The target is an MGMT family protein from Neisseriales.

Target sequence: MVSAATIKEAVYLVVAAIPSGHVMTYGDIAAMAGWPGRARMVGQLLGSLPEDTQLPWWRVVNAGRTISRRGLTGHDDLQRLILVEEGVTFETNHKIPLRYFYRPASVG

Starting nanobody, numbered sequentially along the chain: QVQLQESGGGLVQPGGSLRLSCAASGDISKYWLLGWYRQSPGKQRELVATIRRNGRTHHVYSVKGRFTISRENAKNAWYLQMNSLKPEDTGVYYCHASSRRIPDSWGQGTQVTVSS

Modelled complex:
Amino acid sequence: MVSAATIKEAVYLVVAAIPSGHVMTYGDIAAMAGWPGRARMVGQLLGSLPEDTQLPWWRVVNAGRTISRRGLTGHDDLQRLILVEEGVTFETNHKIPLRYFYRPASVG
Amino acid sequence: QVQLQESGGGLVQPGGSLRLSCAASGDISKYWLLGWYRQSPGKQRELVATIRRNGRTHHVYSVKGRFTISRENAKNAWYLQMNSLKPEDTGVYYCHASSRRIPDSWGQGTQVTVSS
């Protein structure tokens, strides 16, 4: 029986492992954490993080390869700015090129 | 929800300096982001610099090395030191405070004009 705390810990470990200058989608994080198809759960877990968290939440983007709109101007602007500081270049359509997507080795 | 008021704008020659101040009506320590935006003529408002609750600062590339954001929690204020000003820095500058749980707070704006 897997508890909600175990699911949360697994998601946080995957997010913590995303290197600077790289991103993953919510769905990829869910699958890597052992819960494929649970992208919404990942979004909920990240949305509940403390405002002063050190977890690199800014490295998580939607399946469309864009920053998710939250209606919080400062949050969305900060996410973009930190990604640019880490070396990410956004396309003119605001998508992140596939070369920035982190593909960790399979875990056996 | 705090009310924000900018000051320190004005007319300055290229290469000059200005220090913008944002005064808040209440406790700013609860906001996780404090920032400065600017709106140039004919353009949309854009982020210039932000300072997080943990003290980390972020500056857009076009102002890096020239502008410095800082904060004084005890005075409920934050600042933008603007050095080596260029005509391209001309615009209305707005201070901004953000939390994940409430709508952002904005100042009324202060004009900065860099002209020879």

All structures and binding outcomes here are computed predictions, not measurements.

The first step combines L33F in the binder's CDR1 with H59Y in CDR2 and comes out ahead in the prediction. Phe33 rests against the target's Gly74 and Leu78, as leucine did, but offers a broader nonpolar face. His59 only grazed the target's Leu81 and Glu85, whereas Tyr59 hydrogen-bonds to Glu85 through its backbone. Either swap could account for the gain, and both enter the working design.

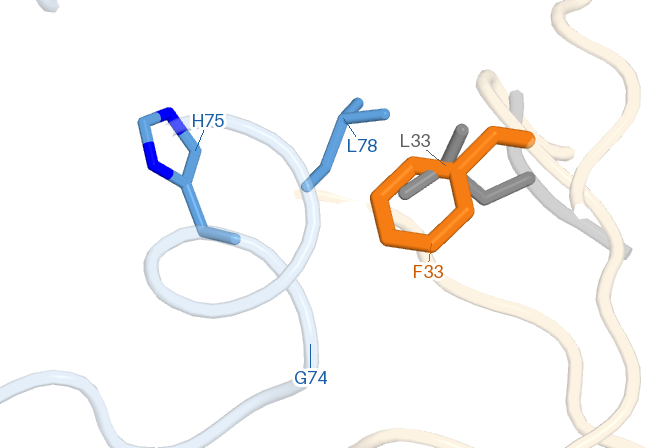
L33F is shown with the old side chain in gray, the new one in orange, and the target's Gly74, His75 and Leu78 in blue. Dashes in these pictures mark polar contacts in a single prediction; the text goes by what most predictions agree on, which may be fewer bonds.

Next, T50I in CDR2 with H96S and S99Y in CDR3 gives a large predicted loss. The original residues only brush the target: Thr50 at Leu78 and Leu81, His96 at Gly74, and Ser99 at Glu51. The variant cannot be placed reliably, so contacts do not explain the loss.

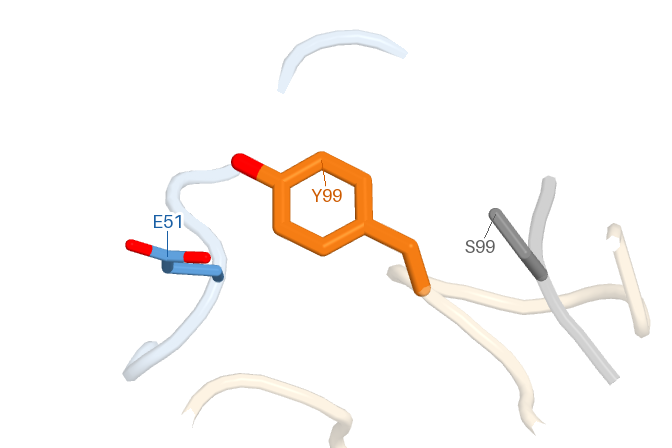
S99Y is shown with the target's Glu51.

Pairing T50S with S99W scores far below the working design. Ser50 keeps a faint contact with the target's Leu78, and Trp99, for all its bulk, hardly engages Glu51. Elsewhere, the binder's Arg100 and Asp104 lose hydrogen bonds to the target backbone at Gly47 and Gly74 respectively, which suggests that CDR3 sits less well.

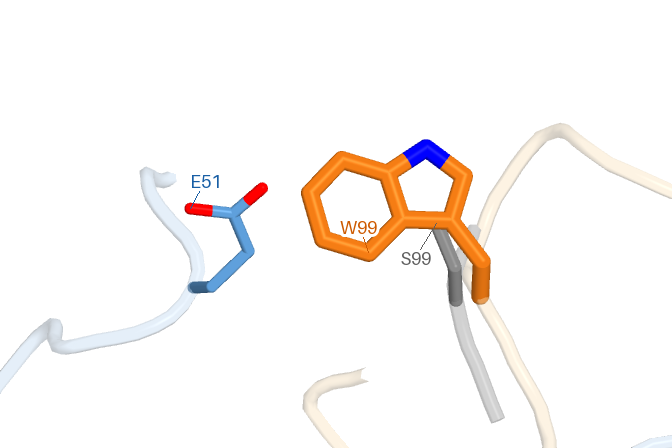
S99W appears beside the target's Glu51.

On its own, Y59D is predicted to diminish binding. The backbone hydrogen bond to the target's Glu85 survives, but the swap puts one carboxylate close to another, making repulsion a likely cause. The binder's Trp32 also loses contact with the target's Trp57. Tyr59 stays.

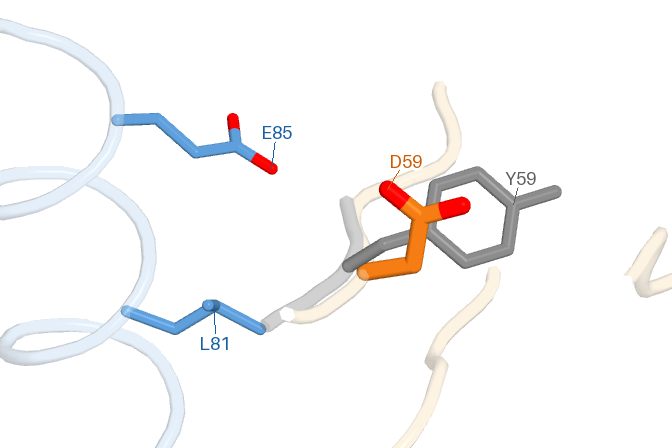
Y59D is shown with the target's Leu81 and Glu85.

A step with one swap in each CDR, W32G, N54D and R100K, is predicted to bind better. Trp32 lay against the target's Glu51, Trp57, His75 and Leu78, while glycine only skims Glu51. Asn54 hardly reached the target, but Asp54 hydrogen-bonds to its Gln54. Arg100 bonded to the target backbone at Leu46, Gly47 and Leu49; Lys100 keeps the Leu49 bond, lies along Glu51 and His75, and bonds to Glu51 through its own backbone.

Nearby, the binder's Arg53 gains contact with Glu51 and a salt bridge to Asp52 on the target, and its Arg56 bonds to the target backbone at Thr53. Removing the tryptophan may let CDR2 approach this acidic loop, though no swap is isolated here. All three join the working design.

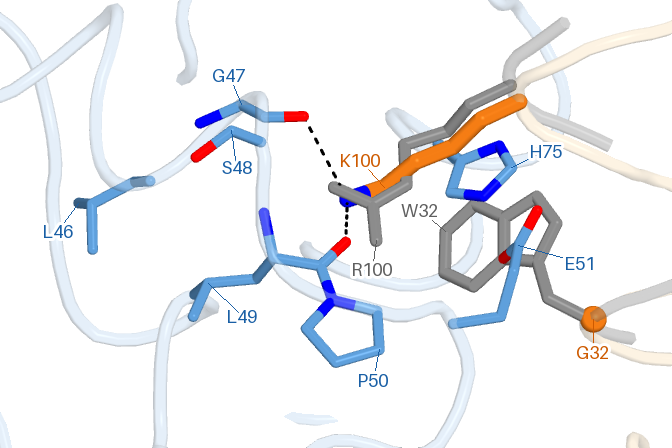
R100K and W32G are shown with the target's Leu46 through Glu51 and His75.

The CDR1 swap S29T leaves predicted binding essentially unchanged. Neither serine nor threonine holds a lasting contact with the target. The salt bridge from the binder's Arg53 to the target's Asp52 disappears without evident cost, so it may contribute little. Ser29 is kept.

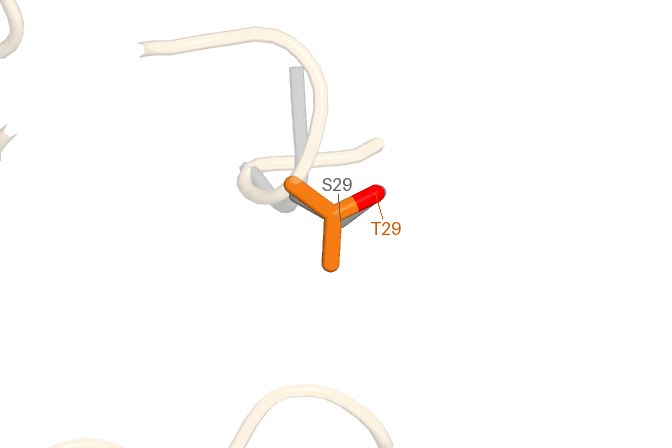
S29T is shown with no target residue close enough to draw.

Together, Y59L and the CDR3 swap D104E come out behind in the prediction. Leu59 retains the backbone bond to the target's Glu85, and the longer Glu104 hydrogen-bonds to Thr73 where aspartate only grazed Gly74. The binder's framework Val60, however, loses touch with the target's Leu81. The contacts do not settle which swap is responsible.

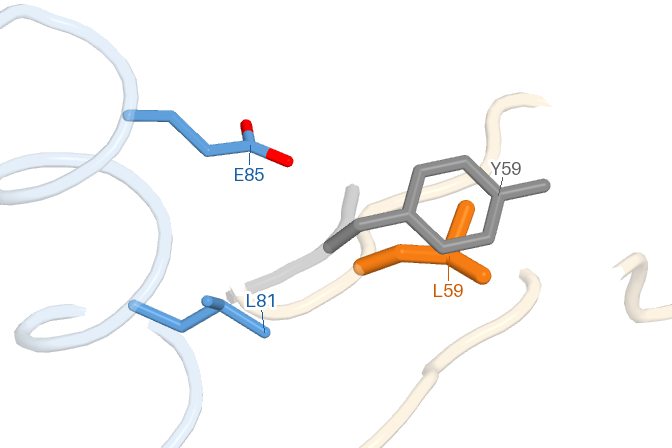
Y59L appears with the target's Leu81 and Glu85.

Combining H58L, Y59S and K100Y brings a large predicted loss. In the working design, His58 in CDR2 nestles against the target's helical Leu81, Ile82 and Glu85 and hydrogen-bonds to Glu85, which a leucine side chain cannot do. Tyr100 removes a flexible, positive side chain from beside the acidic loop. Either could matter, but no dependable pose emerges to show it.

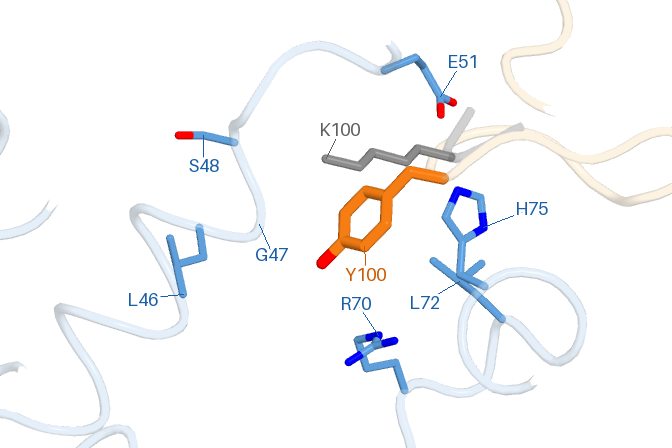
K100Y is laid onto the earlier design's pose, with target residues including Leu46, Glu51, Arg70 and His75.

With G32S, Y59H and R100K, the binder scores far below the working design. His59 keeps the backbone bond to the target's Glu85, and Ser32, Arg100 and Arg101 all bond to the target's Glu51. Meanwhile, the binder's Phe33 trades Gly74 for Trp57 on the target, and its Arg53 and Arg56 lose their bonds to Asp52 and Thr53. Gathering around Glu51 may pull the rest of the interface out of place.

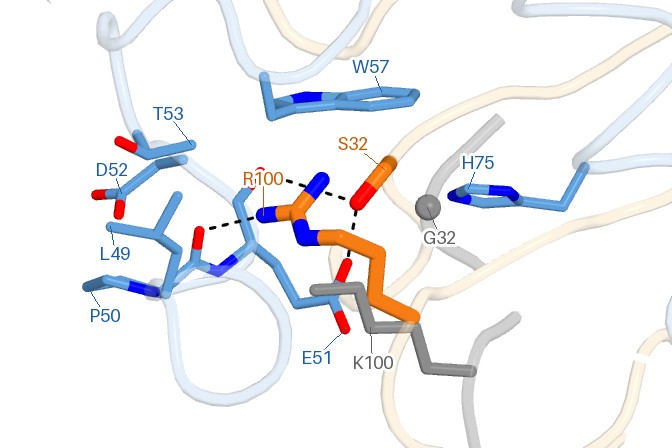
K100R and G32S are shown with the target's Leu49 through Thr53, Trp57 and His75.

The swaps G32L, T57P and Y59W are predicted to bind far worse. Gly32 and Thr57 had only glancing contacts, with the target's Glu51 and Glu85 respectively. Leucine adds bulk, and proline constrains CDR2 close to where Tyr59 bonds to Glu85. Without a trustworthy pose, these remain possible causes only.

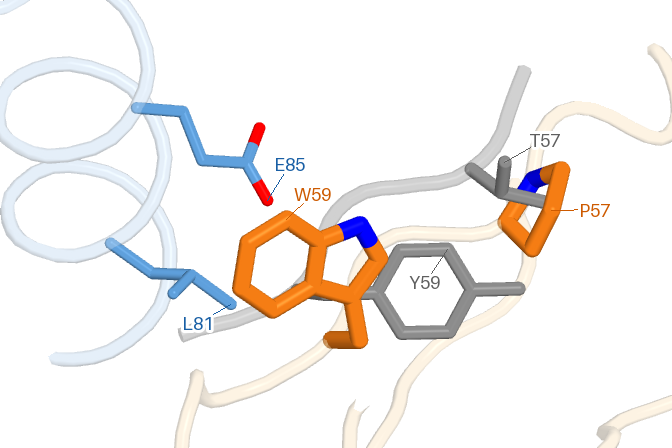
Y59W and T57P appear with the target's Leu81 and Glu85.

Taken alone, G32H produces a large predicted loss. Histidine presses against the target's Glu51 and hydrogen-bonds to it, much more contact than glycine made. Yet the binder's Phe33 leaves the target's Gly74, and Arg53 lets go of Glu51 and Asp52. A side chain here seems to hinder the fit of its neighbours, so Gly32 stays.

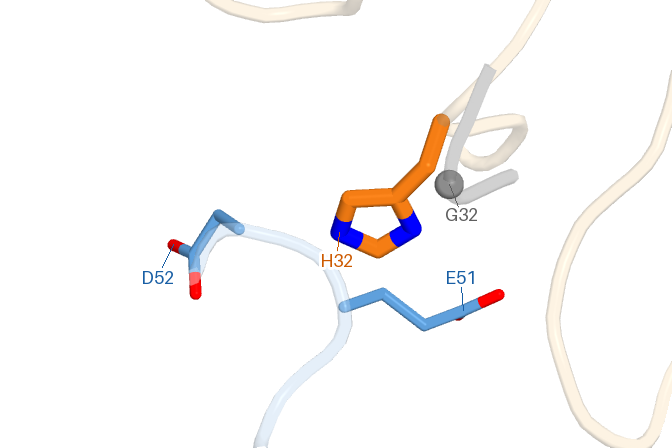
G32H is shown beside the target's Glu51 and Asp52.

The pair F33L and R53F scores below the working design. Leu33 covers the same target residues as phenylalanine, namely Gly74, His75 and Leu78. Phe53 cannot form arginine's salt bridge and scarcely meets the acidic loop. The binder's Thr50, Val60 and Lys64 also lose their respective contacts with Leu78, Leu81 and Glu85 on the target helix, so the cost may be spread widely.

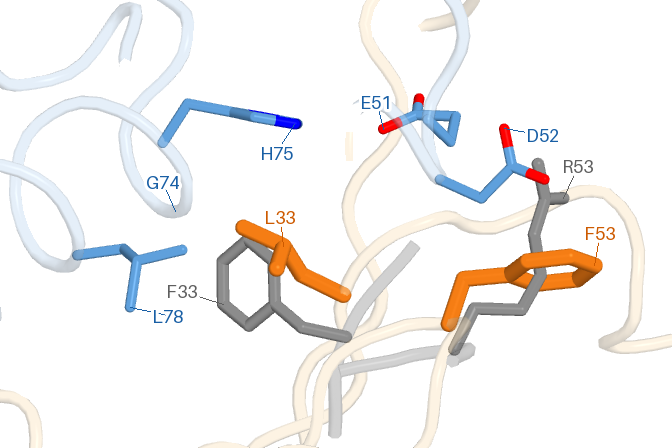
F33L and R53F are shown with the target's Glu51, Asp52, Gly74, His75 and Leu78.

A step making R56S, H58A and K100Y comes out far behind in the prediction. It removes the side chains that bonded to the target at Thr53, Glu85 and Leu49 respectively, and the variant finds no convincing placement. Weakening the hold on both loop and helix is a plausible reason.

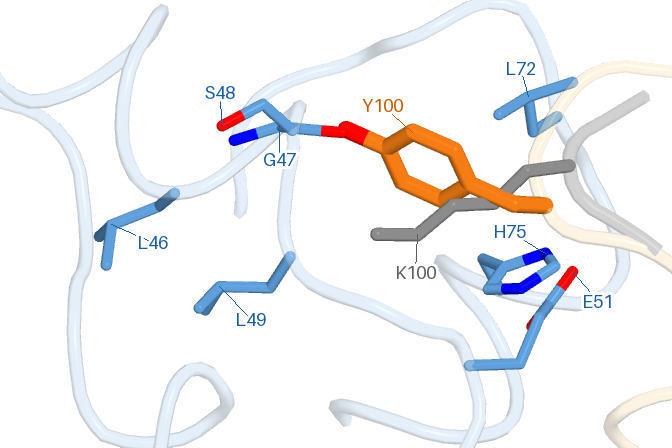
K100Y is overlaid on the earlier design's pose, with the target's Leu46 through Leu49, Glu51, Leu72 and His75.

The single swap F33H scores about level with the working design. Histidine still lies against the target's Gly74 and Leu78, giving up His75 but adding a hydrogen bond to the Gly74 backbone. A flat ring of either kind appears to serve. Phe33 is retained.

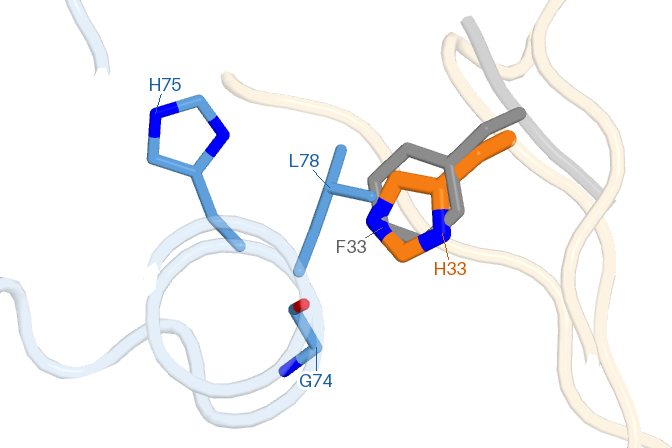
F33H appears with the target's Gly74, His75 and Leu78.

Making G32S and R53E together is predicted to diminish binding sharply. Ser32 hydrogen-bonds to the target's Glu51, while Glu53 loses arginine's salt bridge and only brushes Asp52. An acid facing an acidic loop is probably unfavourable, but the loss of Gly32 could also explain the result.

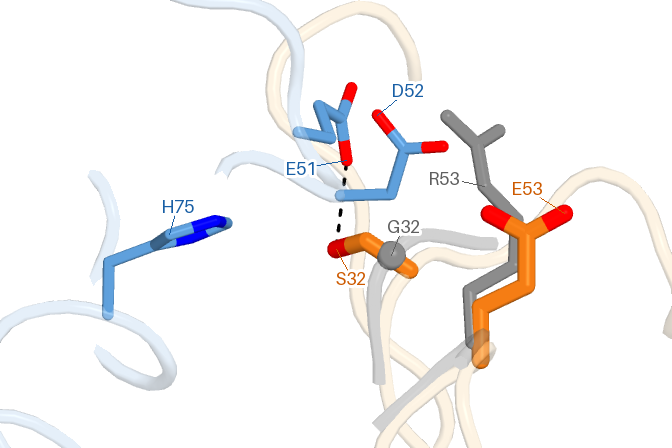
R53E and G32S are shown with the target's Glu51, Asp52 and His75.

In CDR3, S98G yields a predicted gain. Serine's hydrogen bond to the target's His75 goes, and glycine makes no lasting contact of its own. However, the binder's Arg101 now bonds to the target backbone at Gly47, Ser48 and Leu49, where a helix ends. Glycine's flexibility may let CDR3 bring the arginine to the carbonyls typically exposed at such a spot. The swap enters the working design.

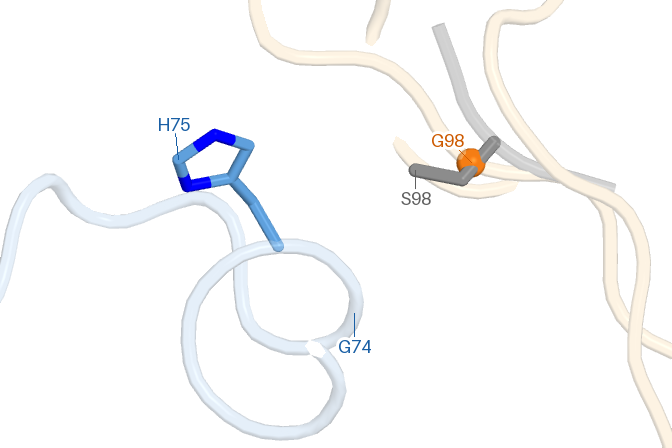
S98G is shown with the target's Gly74 and His75.

With R53S, predicted binding stays about the same. Arg53 now leans on the target's Glu51 without a salt bridge to Asp52, and serine only grazes both. The arginine therefore looks dispensable in this setting, though the swap is not adopted.

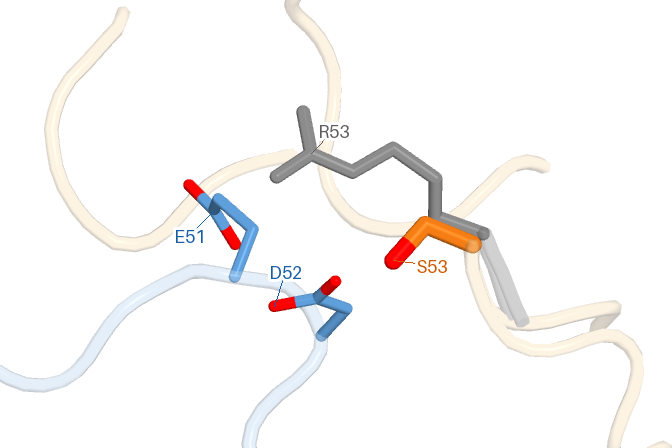
R53S appears beside the target's Glu51 and Asp52.

The best design overall carries W32G, L33F, N54D, H59Y, S98G and R100K. It is predicted to bind far better than the starting nanobody, and its interface is modelled with confidence.

Final sequence: QVQLQESGGGLVQPGGSLRLSCAASGDISKYGFLGWYRQSPGKQRELVATIRRDGRTHYVYSVKGRFTISRENAKNAWYLQMNSLKPEDTGVYYCHAGSKRIPDSWGQGTQVTVSS

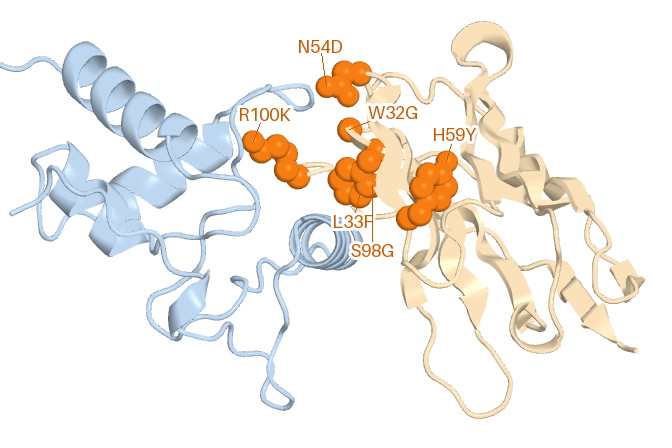
The final complex shows the target in pale blue and the binder in pale orange, with side chains that differ from the start as orange spheres.

The predictions favor a binder that holds both the target's helical face, from Gly74 to Glu85, and the stretch from Leu46 into its acidic loop. On the helical face, they favor a ring at binder position 33, phenylalanine or histidine, over Gly74 and Leu78. The binder's His58 and Tyr59 bond to Glu85, while its framework Tyr37 and Leu47, never varied, cover Asp77 and Leu81 between them. On the loop side, the favored design offers long, positive Lys100 and Arg101 to the target backbone from Leu46 to Leu49, and polar Asp54 and Arg56 to the target's Gln54 and Thr53. Glycine is preferred at binder positions 32 and 98, apparently because it lets neighbouring residues settle, while positions 29 and 53 tolerate threonine and serine respectively.

The predictions argue against adding a side chain at binder position 32 or placing an acid at 59. Replacing His58 together with Lys100, or Thr50 together with Ser99, also accompanies large predicted losses, although the individual costs are unknown. Extra bonds to the target's Glu51 are a poor guide, since several variants gain them, shed contacts elsewhere and are predicted to bind far worse.